# Reading an antibody interface against a Pseudomonas antitoxin-domain protein

Our target was a Pseudomonas protein containing an antitoxin Xre/MbcA/ParS-like toxin-binding domain: MAKNANHWEQEAQRTLRVVETMDYATSVFGNRGLAARWMHQPARGLNRRTPIELVLTDRDGCEAVLNYLGRIEYGVYC

Our starting binder was this antibody Fv, numbered sequentially along each chain: VH: EVKLVESGGGLVKPGGSLKLSCTASGITYDNPVQSWVRQIPEKRLEWVASIRRGSRTFYPDSVKGRFTISRDNVRNILYLQMSSLRSEDTALYYCARDALLYYWGQGTLVTVSS VL: DIVMTQAAFSNPVTLGTSASISCRSTKSYLDSDGNTDLYWYLQKPGQSPQLLIYQLSNRFSGVPDRFSSSGSGTDFTLRISRVEAEDVGVYYCAQKYNNHFTFGGGTKLEIK

In silico complex, binder last:
Amino acid sequence: MAKNANHWEQEAQRTLRVVETMDYATSVFGNRGLAARWMHQPARGLNRRTPIELVLTDRDGCEAVLNYLGRIEYGVYC
Amino acid sequence: EVKLVESGGGLVKPGGSLKLSCTASGITYDNPVQSWVRQIPEKRLEWVASIRRGSRTFYPDSVKGRFTISRDNVRNILYLQMSSLRSEDTALYYCARDALLYYWGQGTLVTVSS
Amino acid sequence: DIVMTQAAFSNPVTLGTSASISCRSTKSYLDSDGNTDLYWYLQKPGQSPQLLIYQLSNRFSGVPDRFSSSGSGTDFTLRISRVEAEDVGVYYCAQKYNNHFTFGGGTKLEIK
């Protein structure tokens, strides 16, 4: 496989992670604008990193954000 | 490379039932958005079901109550249980993956005819 | 209930010229910043649909820059500059809203 083909695949995967996370965040917050703002602000539950930064890094970062969103959606209890 | 393969299509009488499967291989991850989209031969695409994280499901009115999407994330298998089938359900059924409908299989044909 | 409308055929185009494909919706679900979640897919003969454009105007990874998409309200256009033989197929628009998708009827692009 050519290096350029691997580059396009990696870019595609980053895009898919962002869209997946934005779709879930929009469902959780009820509003795409709120979700977008949340994605770009540091979060305590993510060790003060921004969700978008983690999502763009790799699948593990994306899963951390998705799991945090799951806790927000269902985590009324402490 | 992600690859999706549908199966379980066939000929069914009106009022009958059929269960479709979609297996995924390649680089995959847990709890993606997964969908079924059907294509009336050589024409229109119609979205018929999605399942997303938290096992939430979504259907258009045309199939709601008759179709059930489900999945086994351990085996990477997506299902569509169809019941009360009608002639207008005749189509090529694709499974598709991710929120953008980026990955598609090649489809499995369902024919509903007396 | 949204209906997405496309003409079934574009005029056949000469290789190297431009084509436009129109899509109209009966309603656009706008998010808080006024954007329609509009998609374009190409289905080449004998193949499954492939994603070209997402979220109104974003080209997906690897899609040539001769593809562009624009629109507002209920009217949307896909433009293809310098049409190539590999662009032959059926182009579908779609709107995503509330985790639902509605596809247009498809527009077949033919080369003269």

The site was helical. Target A12, T15, L16 and V19 offered a largely nonpolar patch, covered by heavy-chain CDR-H3 and light-chain Y54 and F60. Nearby, target E20 and E63 paired with heavy-chain R53, E73 with heavy-chain R56, D23 with light-chain K96, and R32 with light-chain D31.

All structures and binding effects here were predicted by computation, not measured in experiments. We compared each variant with the parent, meaning the best design up to that point.

## 1. Light-chain S32->G

The binder bearing light-chain S32->G was predicted to perform much like the parent. In CDR-L1, the serine had hydrogen-bonded to the backbone of target G33, whereas glycine only grazed target R32. That bond appeared dispensable, and we kept the parent.

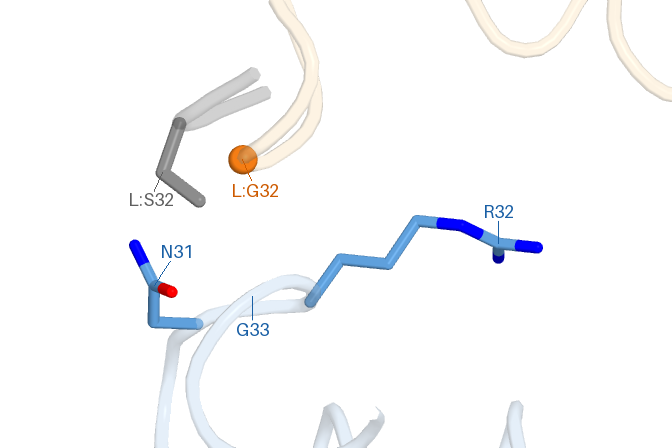
Light-chain S32->G near target N31, R32 and G33, with the old side chain gray, the new one orange and target residues blue. Here and below, any dashes link polar atoms that lie close in one sampled model; the text counts only contacts that most of the models share.

## 2. Heavy-chain A99->S/L100->Y and light-chain S32->T

Heavy-chain A99->S/L100->Y with light-chain S32->T was strongly unfavorable for predicted binding. In CDR-H3, serine leaned against target D23, while tyrosine kept the leucine's contact with target V19 but lost L16. The threonine touched target G33 without the old hydrogen bond. Poorer coverage of the nonpolar patch was a plausible cause, though no substitution was isolated.

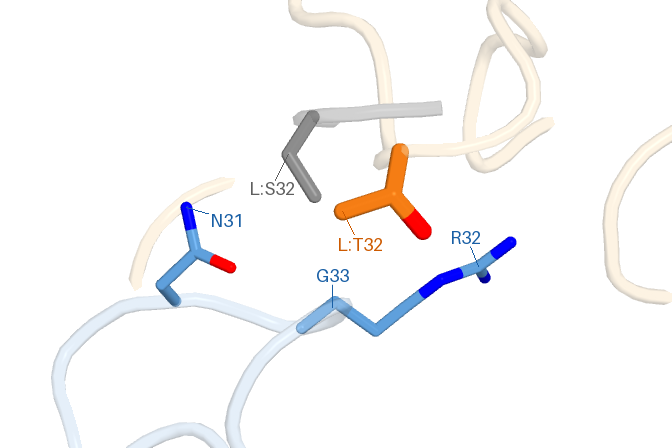
Light-chain S32->T beside target N31, R32 and G33.

## 3. Heavy-chain I27->L

Introducing heavy-chain I27->L left the computed affinity about unchanged. Neither side chain at this CDR-H1 position made lasting contact with the target, so swapping isomers presumably had little to act on.

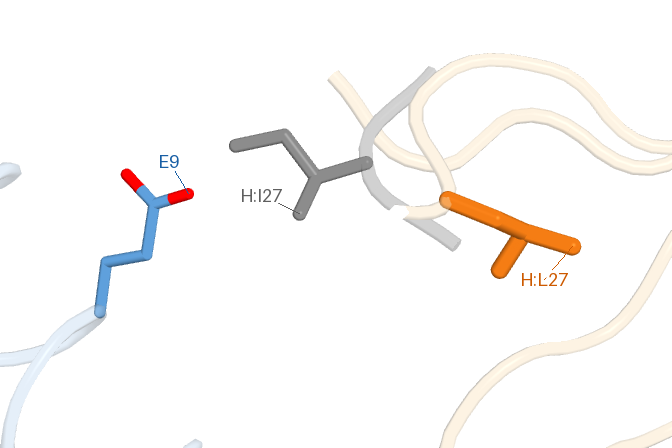
Heavy-chain I27->L with target E9.

## 4. Heavy-chain R56->Y/Y103->I and light-chain S32->W

With heavy-chain R56->Y/Y103->I and light-chain S32->W, predicted binding went down. The new tyrosine in CDR-H2 replaced the salt bridge to target E73 with a hydrogen bond and also lay against Y77, while the tryptophan reached target A36. Isoleucine gave up both Y103's hydrogen bond to target Q13 and its packing against L16. That loss may have mattered, but the effects could not be separated.

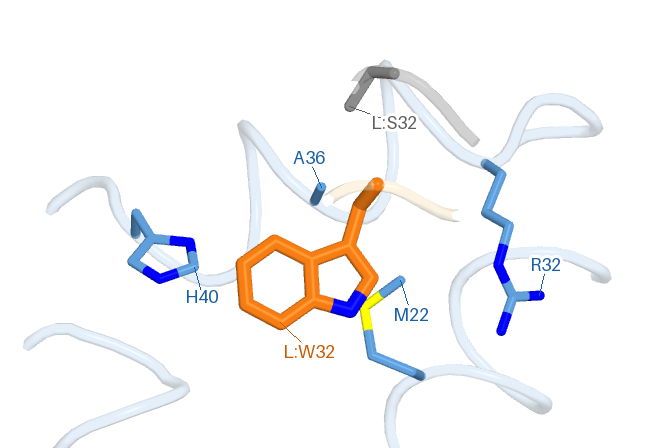
Light-chain S32->W with target M22, R32, A36 and H40, the old binder laid onto the new pose.

## 5. Heavy-chain I27->V

In the heavy-chain I27->V variant, the modelled interaction was essentially preserved. The smaller valine also stayed clear of the target. Heavy-chain R52 lost its hydrogen bond to target S27, at no evident cost.

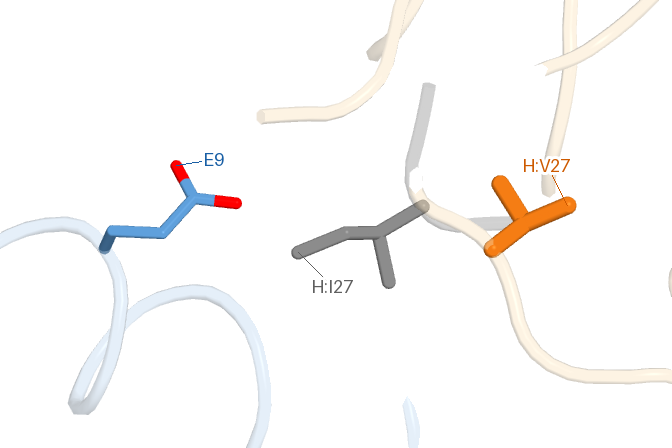
Heavy-chain I27->V with target E9.

## 6. Heavy-chain Y102->L

The binder bearing heavy-chain Y102->L was predicted to underperform the parent. Leucine still touched target L16, so we had to look at the neighbors. Heavy-chain Y103 and light-chain F60 both lost L16, and Y103 also lost its bond to target Q13. New contacts formed elsewhere, but the ring at 102 may have been needed to organize this aromatic cluster.

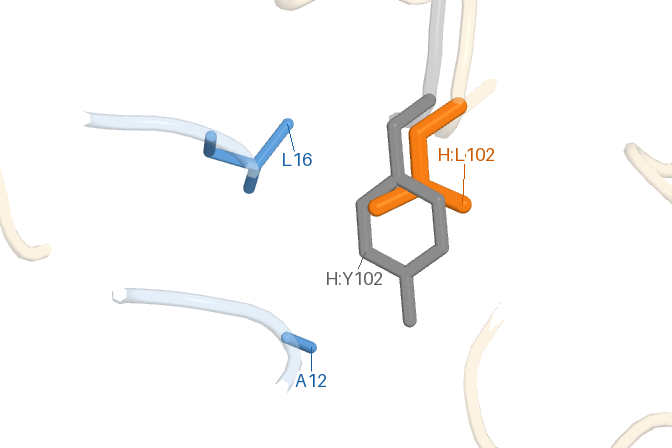
Heavy-chain Y102->L beside target A12 and L16.

## 7. Light-chain S32->Y

Light-chain S32->Y was roughly neutral for predicted binding. Tyrosine rested against target G33 in place of the serine's hydrogen bond. With both glycine and a large ring tolerated, this position seemed to ask little of its side chain.

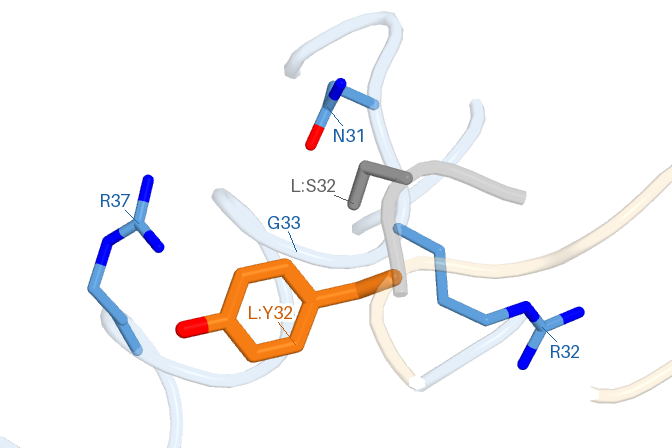
Light-chain S32->Y among target N31, R32, G33 and R37.

## 8. Heavy-chain P32->V

Introducing heavy-chain P32->V increased the computed affinity. The CDR-H1 proline had only brushed target E20, but valine settled against it, and the backbones of heavy-chain V33 and A99 now hydrogen-bonded to that glutamate. Heavy-chain Y29 gained target C62, while heavy-chain R56 lost its salt bridge to target E73.

Proline restricts backbone geometry, so removing it may have let the loop fit around E20, whose carboxylate suits backbone NH donors. This variant became the parent.

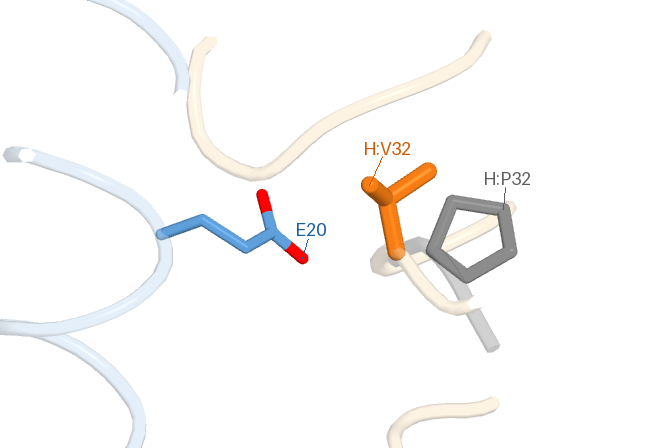
Heavy-chain P32->V beside target E20.

## 9. Heavy-chain D98->N

With heavy-chain D98->N, predicted binding stayed about where it was. The CDR-H3 aspartate had lain against target L16, while asparagine only skimmed L16 and E20. Neither the charge nor that packing seemed essential.

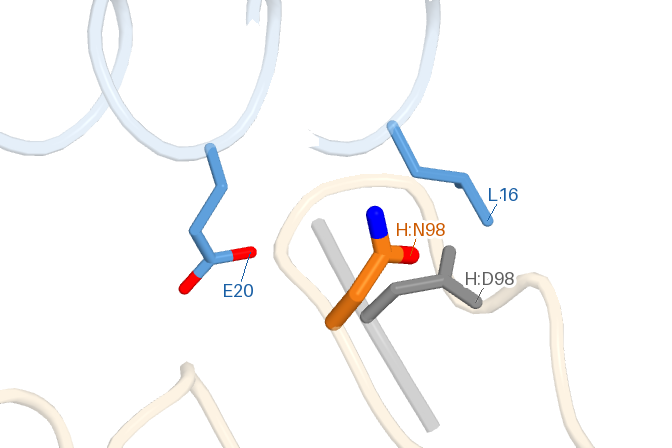
Heavy-chain D98->N near target L16 and E20.

## 10. Heavy-chain Y102->E and light-chain S61->Y/K96->S

In the variant combining heavy-chain Y102->E with light-chain S61->Y/K96->S, the modelled interaction was greatly weakened. It could not be placed reliably, so only the old contacts could guide us. Y102 had covered target L16, a poor partner for a carboxylate. S61 had fitted against target E11 and A12 and bonded to the W8 backbone, perhaps leaving little room for a ring. K96 had supplied a salt bridge to target D23. Any of these changes could have contributed.

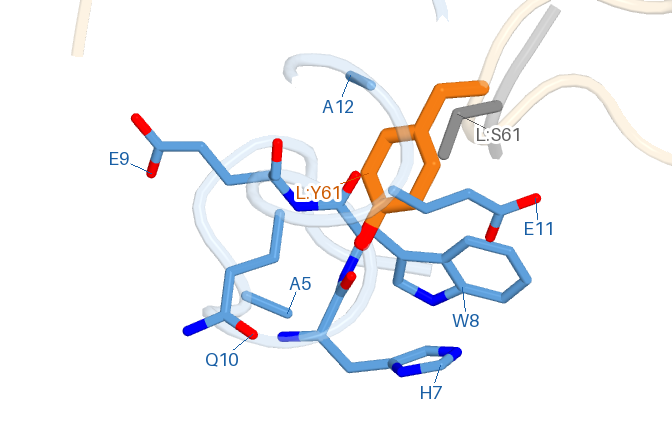
Light-chain S61->Y near target A5 and H7 through A12, the variant laid onto the earlier design's pose.

## 11. Heavy-chain R56->K

The binder bearing heavy-chain R56->K was predicted to roughly match the parent. The arginine no longer held the target steadily, and neither did lysine. The backbone bonds to target E20 also disappeared without a clear penalty, a caution against crediting them alone for the earlier gain.

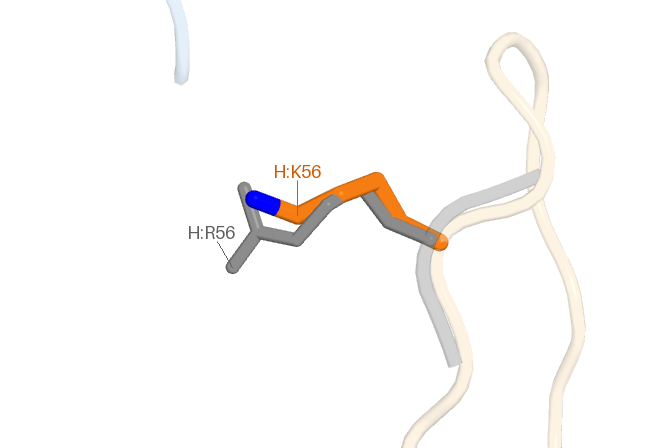
Heavy-chain R56->K, with no target residue close enough to draw.

## 12. Heavy-chain R53->S

Heavy-chain R53->S was favorable for predicted binding. This CDR-H2 arginine had lain against target Y24 and L66, formed a salt bridge with E63 and hydrogen-bonded to N67. Serine retained only Y24.

The contacts alone did not explain the gain. Perhaps burying a long, charged side chain had cost more than its interactions returned. We carried the serine forward.

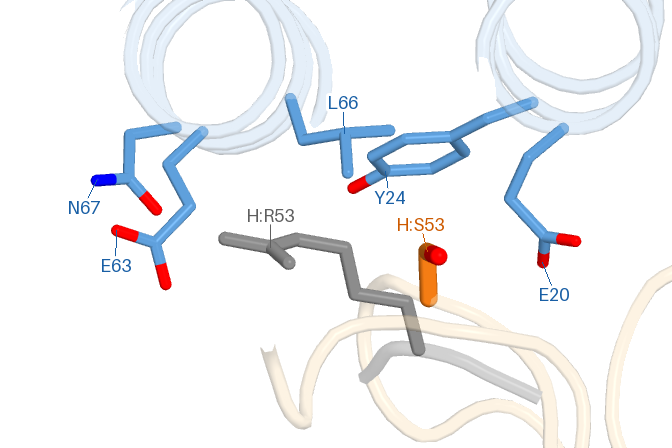
Heavy-chain R53->S among target E20, Y24, E63, L66 and N67.

## 13. Heavy-chain R52->W

Introducing heavy-chain R52->W sharply decreased the computed affinity. In the parent, this CDR-H2 arginine formed a salt bridge with target D23. Tryptophan lay against D23 and Y24 but offered no countercharge, and light-chain D37 now sat close to D23. Heavy-chain Y103 also lost target L16. This acidic spot appeared to suit a flexible cation better than a bulky ring.

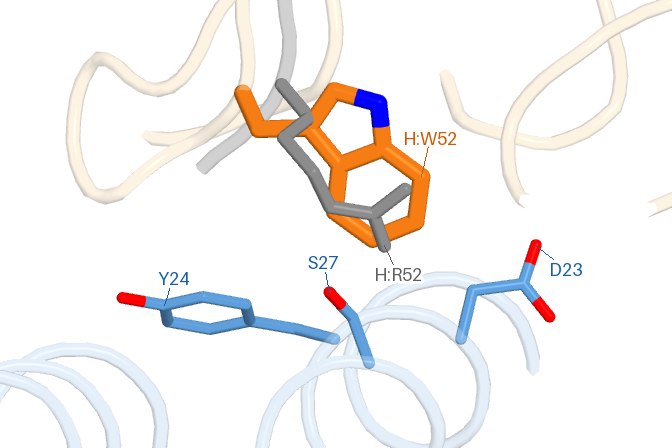
Heavy-chain R52->W beside target D23, Y24 and S27.

## 14. Heavy-chain T28->E/V32->P/L100->N

With heavy-chain T28->E/V32->P/L100->N, predicted binding fell steeply, and no dependable pose emerged. T28 had contacted target R59, V32 had met E20, and L100 had covered L16 and V19. Restoring proline reversed an earlier gain, and asparagine was a polar replacement on a nonpolar patch. Both were plausible costs, but we could not divide the loss among the substitutions.

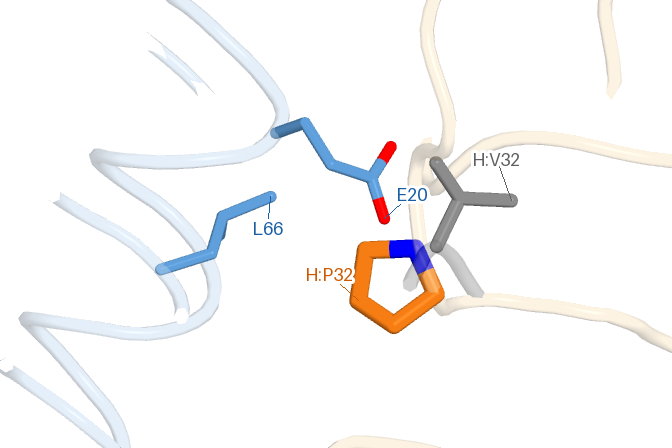
Heavy-chain V32->P with target E20 and L66, the variant laid onto the earlier design's pose.

## 15. Heavy-chain R56->K and light-chain L30->V/N35->Y

In the variant combining heavy-chain R56->K with light-chain L30->V/N35->Y, the modelled interaction was strengthened. Lysine gave up the arginine's glancing contacts with target S27, E73 and Y74, and light-chain position 30 remained away from the target. In CDR-L1, tyrosine reached target R32, which asparagine had not engaged. Heavy-chain R52 also regained its bond to target S27.

An aromatic ring suits an arginine neighbor, and R56->K had been neutral in an earlier parent, so the tyrosine was a plausible but unproven contributor. All three substitutions entered the new parent.

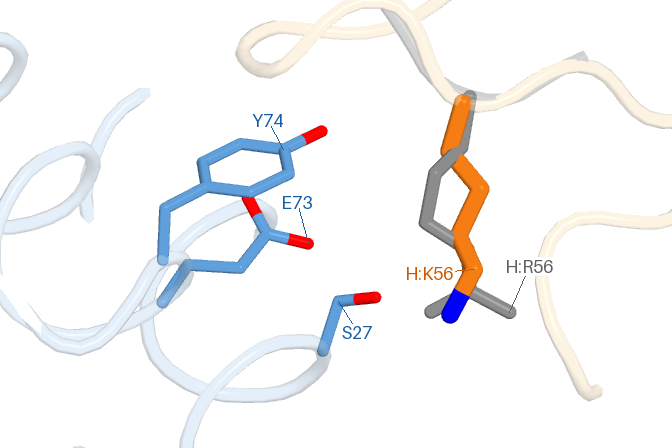
Heavy-chain R56->K with target S27, E73 and Y74.

## 16. Light-chain Y29->L

The binder bearing light-chain Y29->L was predicted to perform about as well as the parent. Neither residue at this CDR-L1 position engaged the target. Light-chain D33 gained a hydrogen bond to the target R32 backbone while heavy-chain R52 lost its bond to target S27, and we kept the tyrosine.

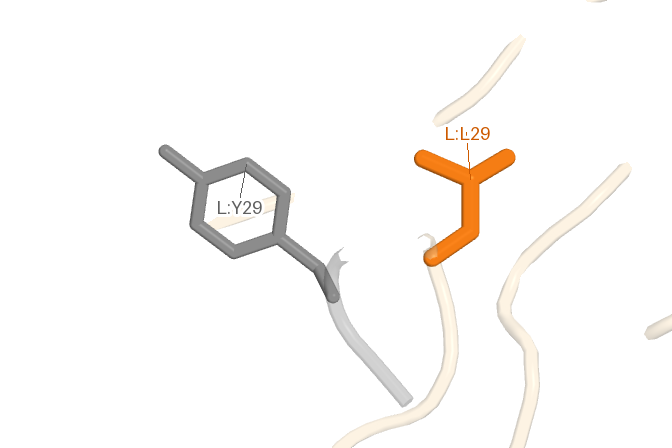
Light-chain Y29->L, with no target residue within drawing range.

## 17. Heavy-chain A99->R

Heavy-chain A99->R was highly unfavorable for predicted binding. Arginine kept the alanine's contacts with target V19, E20 and D23, including the backbone bond to E20, and even added a salt bridge to D23. The contacts did not account for so large a loss. Crowding was one possibility, since light-chain K96 already served D23, and heavy-chain R52 lost its packing against target S27.

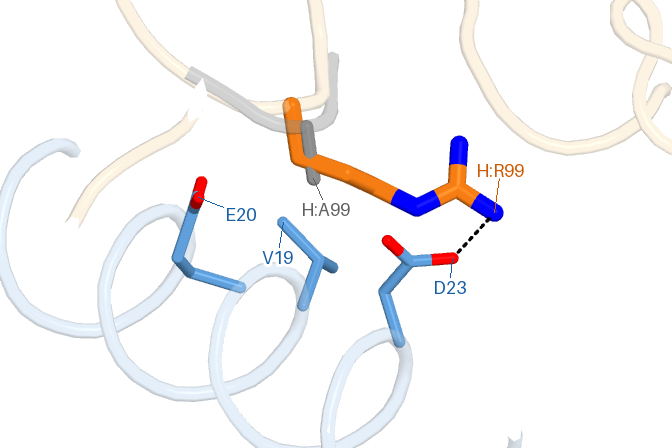
Heavy-chain A99->R against target V19, E20 and D23.

## What this target asked of a binder

The best design came from variant 15 and carried heavy-chain P32->V/R53->S/R56->K with light-chain L30->V/N35->Y. It had a confidently modelled interface and was predicted to bind far better than the start.

Its sequence was: VH: EVKLVESGGGLVKPGGSLKLSCTASGITYDNVVQSWVRQIPEKRLEWVASIRSGSKTFYPDSVKGRFTISRDNVRNILYLQMSSLRSEDTALYYCARDALLYYWGQGTLVTVSS VL: DIVMTQAAFSNPVTLGTSASISCRSTKSYVDSDGYTDLYWYLQKPGQSPQLLIYQLSNRFSGVPDRFSSSGSGTDFTLRISRVEAEDVGVYYCAQKYNNHFTFGGGTKLEIK

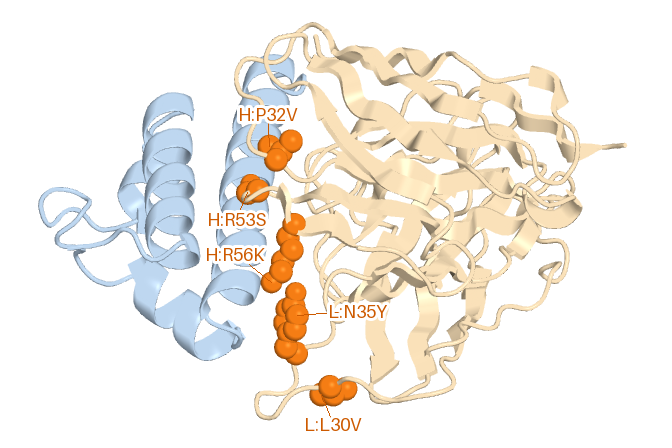
The final complex, with the target pale blue, the binder pale orange and side chains differing from the start as orange spheres.

The predictions favored hydrophobic cover over target A12, T15, L16 and V19, supplied by heavy-chain L100 and Y102 and light-chain Y54 and F60. Heavy-chain Y103 bonded to target Q13, and small light-chain S61 fitted beside target W8. Of these, only Y102 was tested alone, and its ring was preferred to leucine.

Around target E20, D23 and Y24, the predictions favored compact side chains at heavy-chain V32, S53 and A99, with arginine retained at heavy-chain 52. The best design also paired light-chain K96 with target D23, and met target R32 with the acid and ring of light-chain D31 and Y35. Heavy-chain 27 and 98 and light-chain 29 and 32 tolerated the single substitutions tried.

The choices to avoid, on these predictions, were proline at heavy-chain 32, tryptophan at 52, and arginine at 53 or 99. Charged or polar replacements for heavy-chain L100 and Y102 also looked risky, though they were tested only in combinations. On this acidic surface, an available salt bridge was not enough to make a long, charged side chain the favored choice.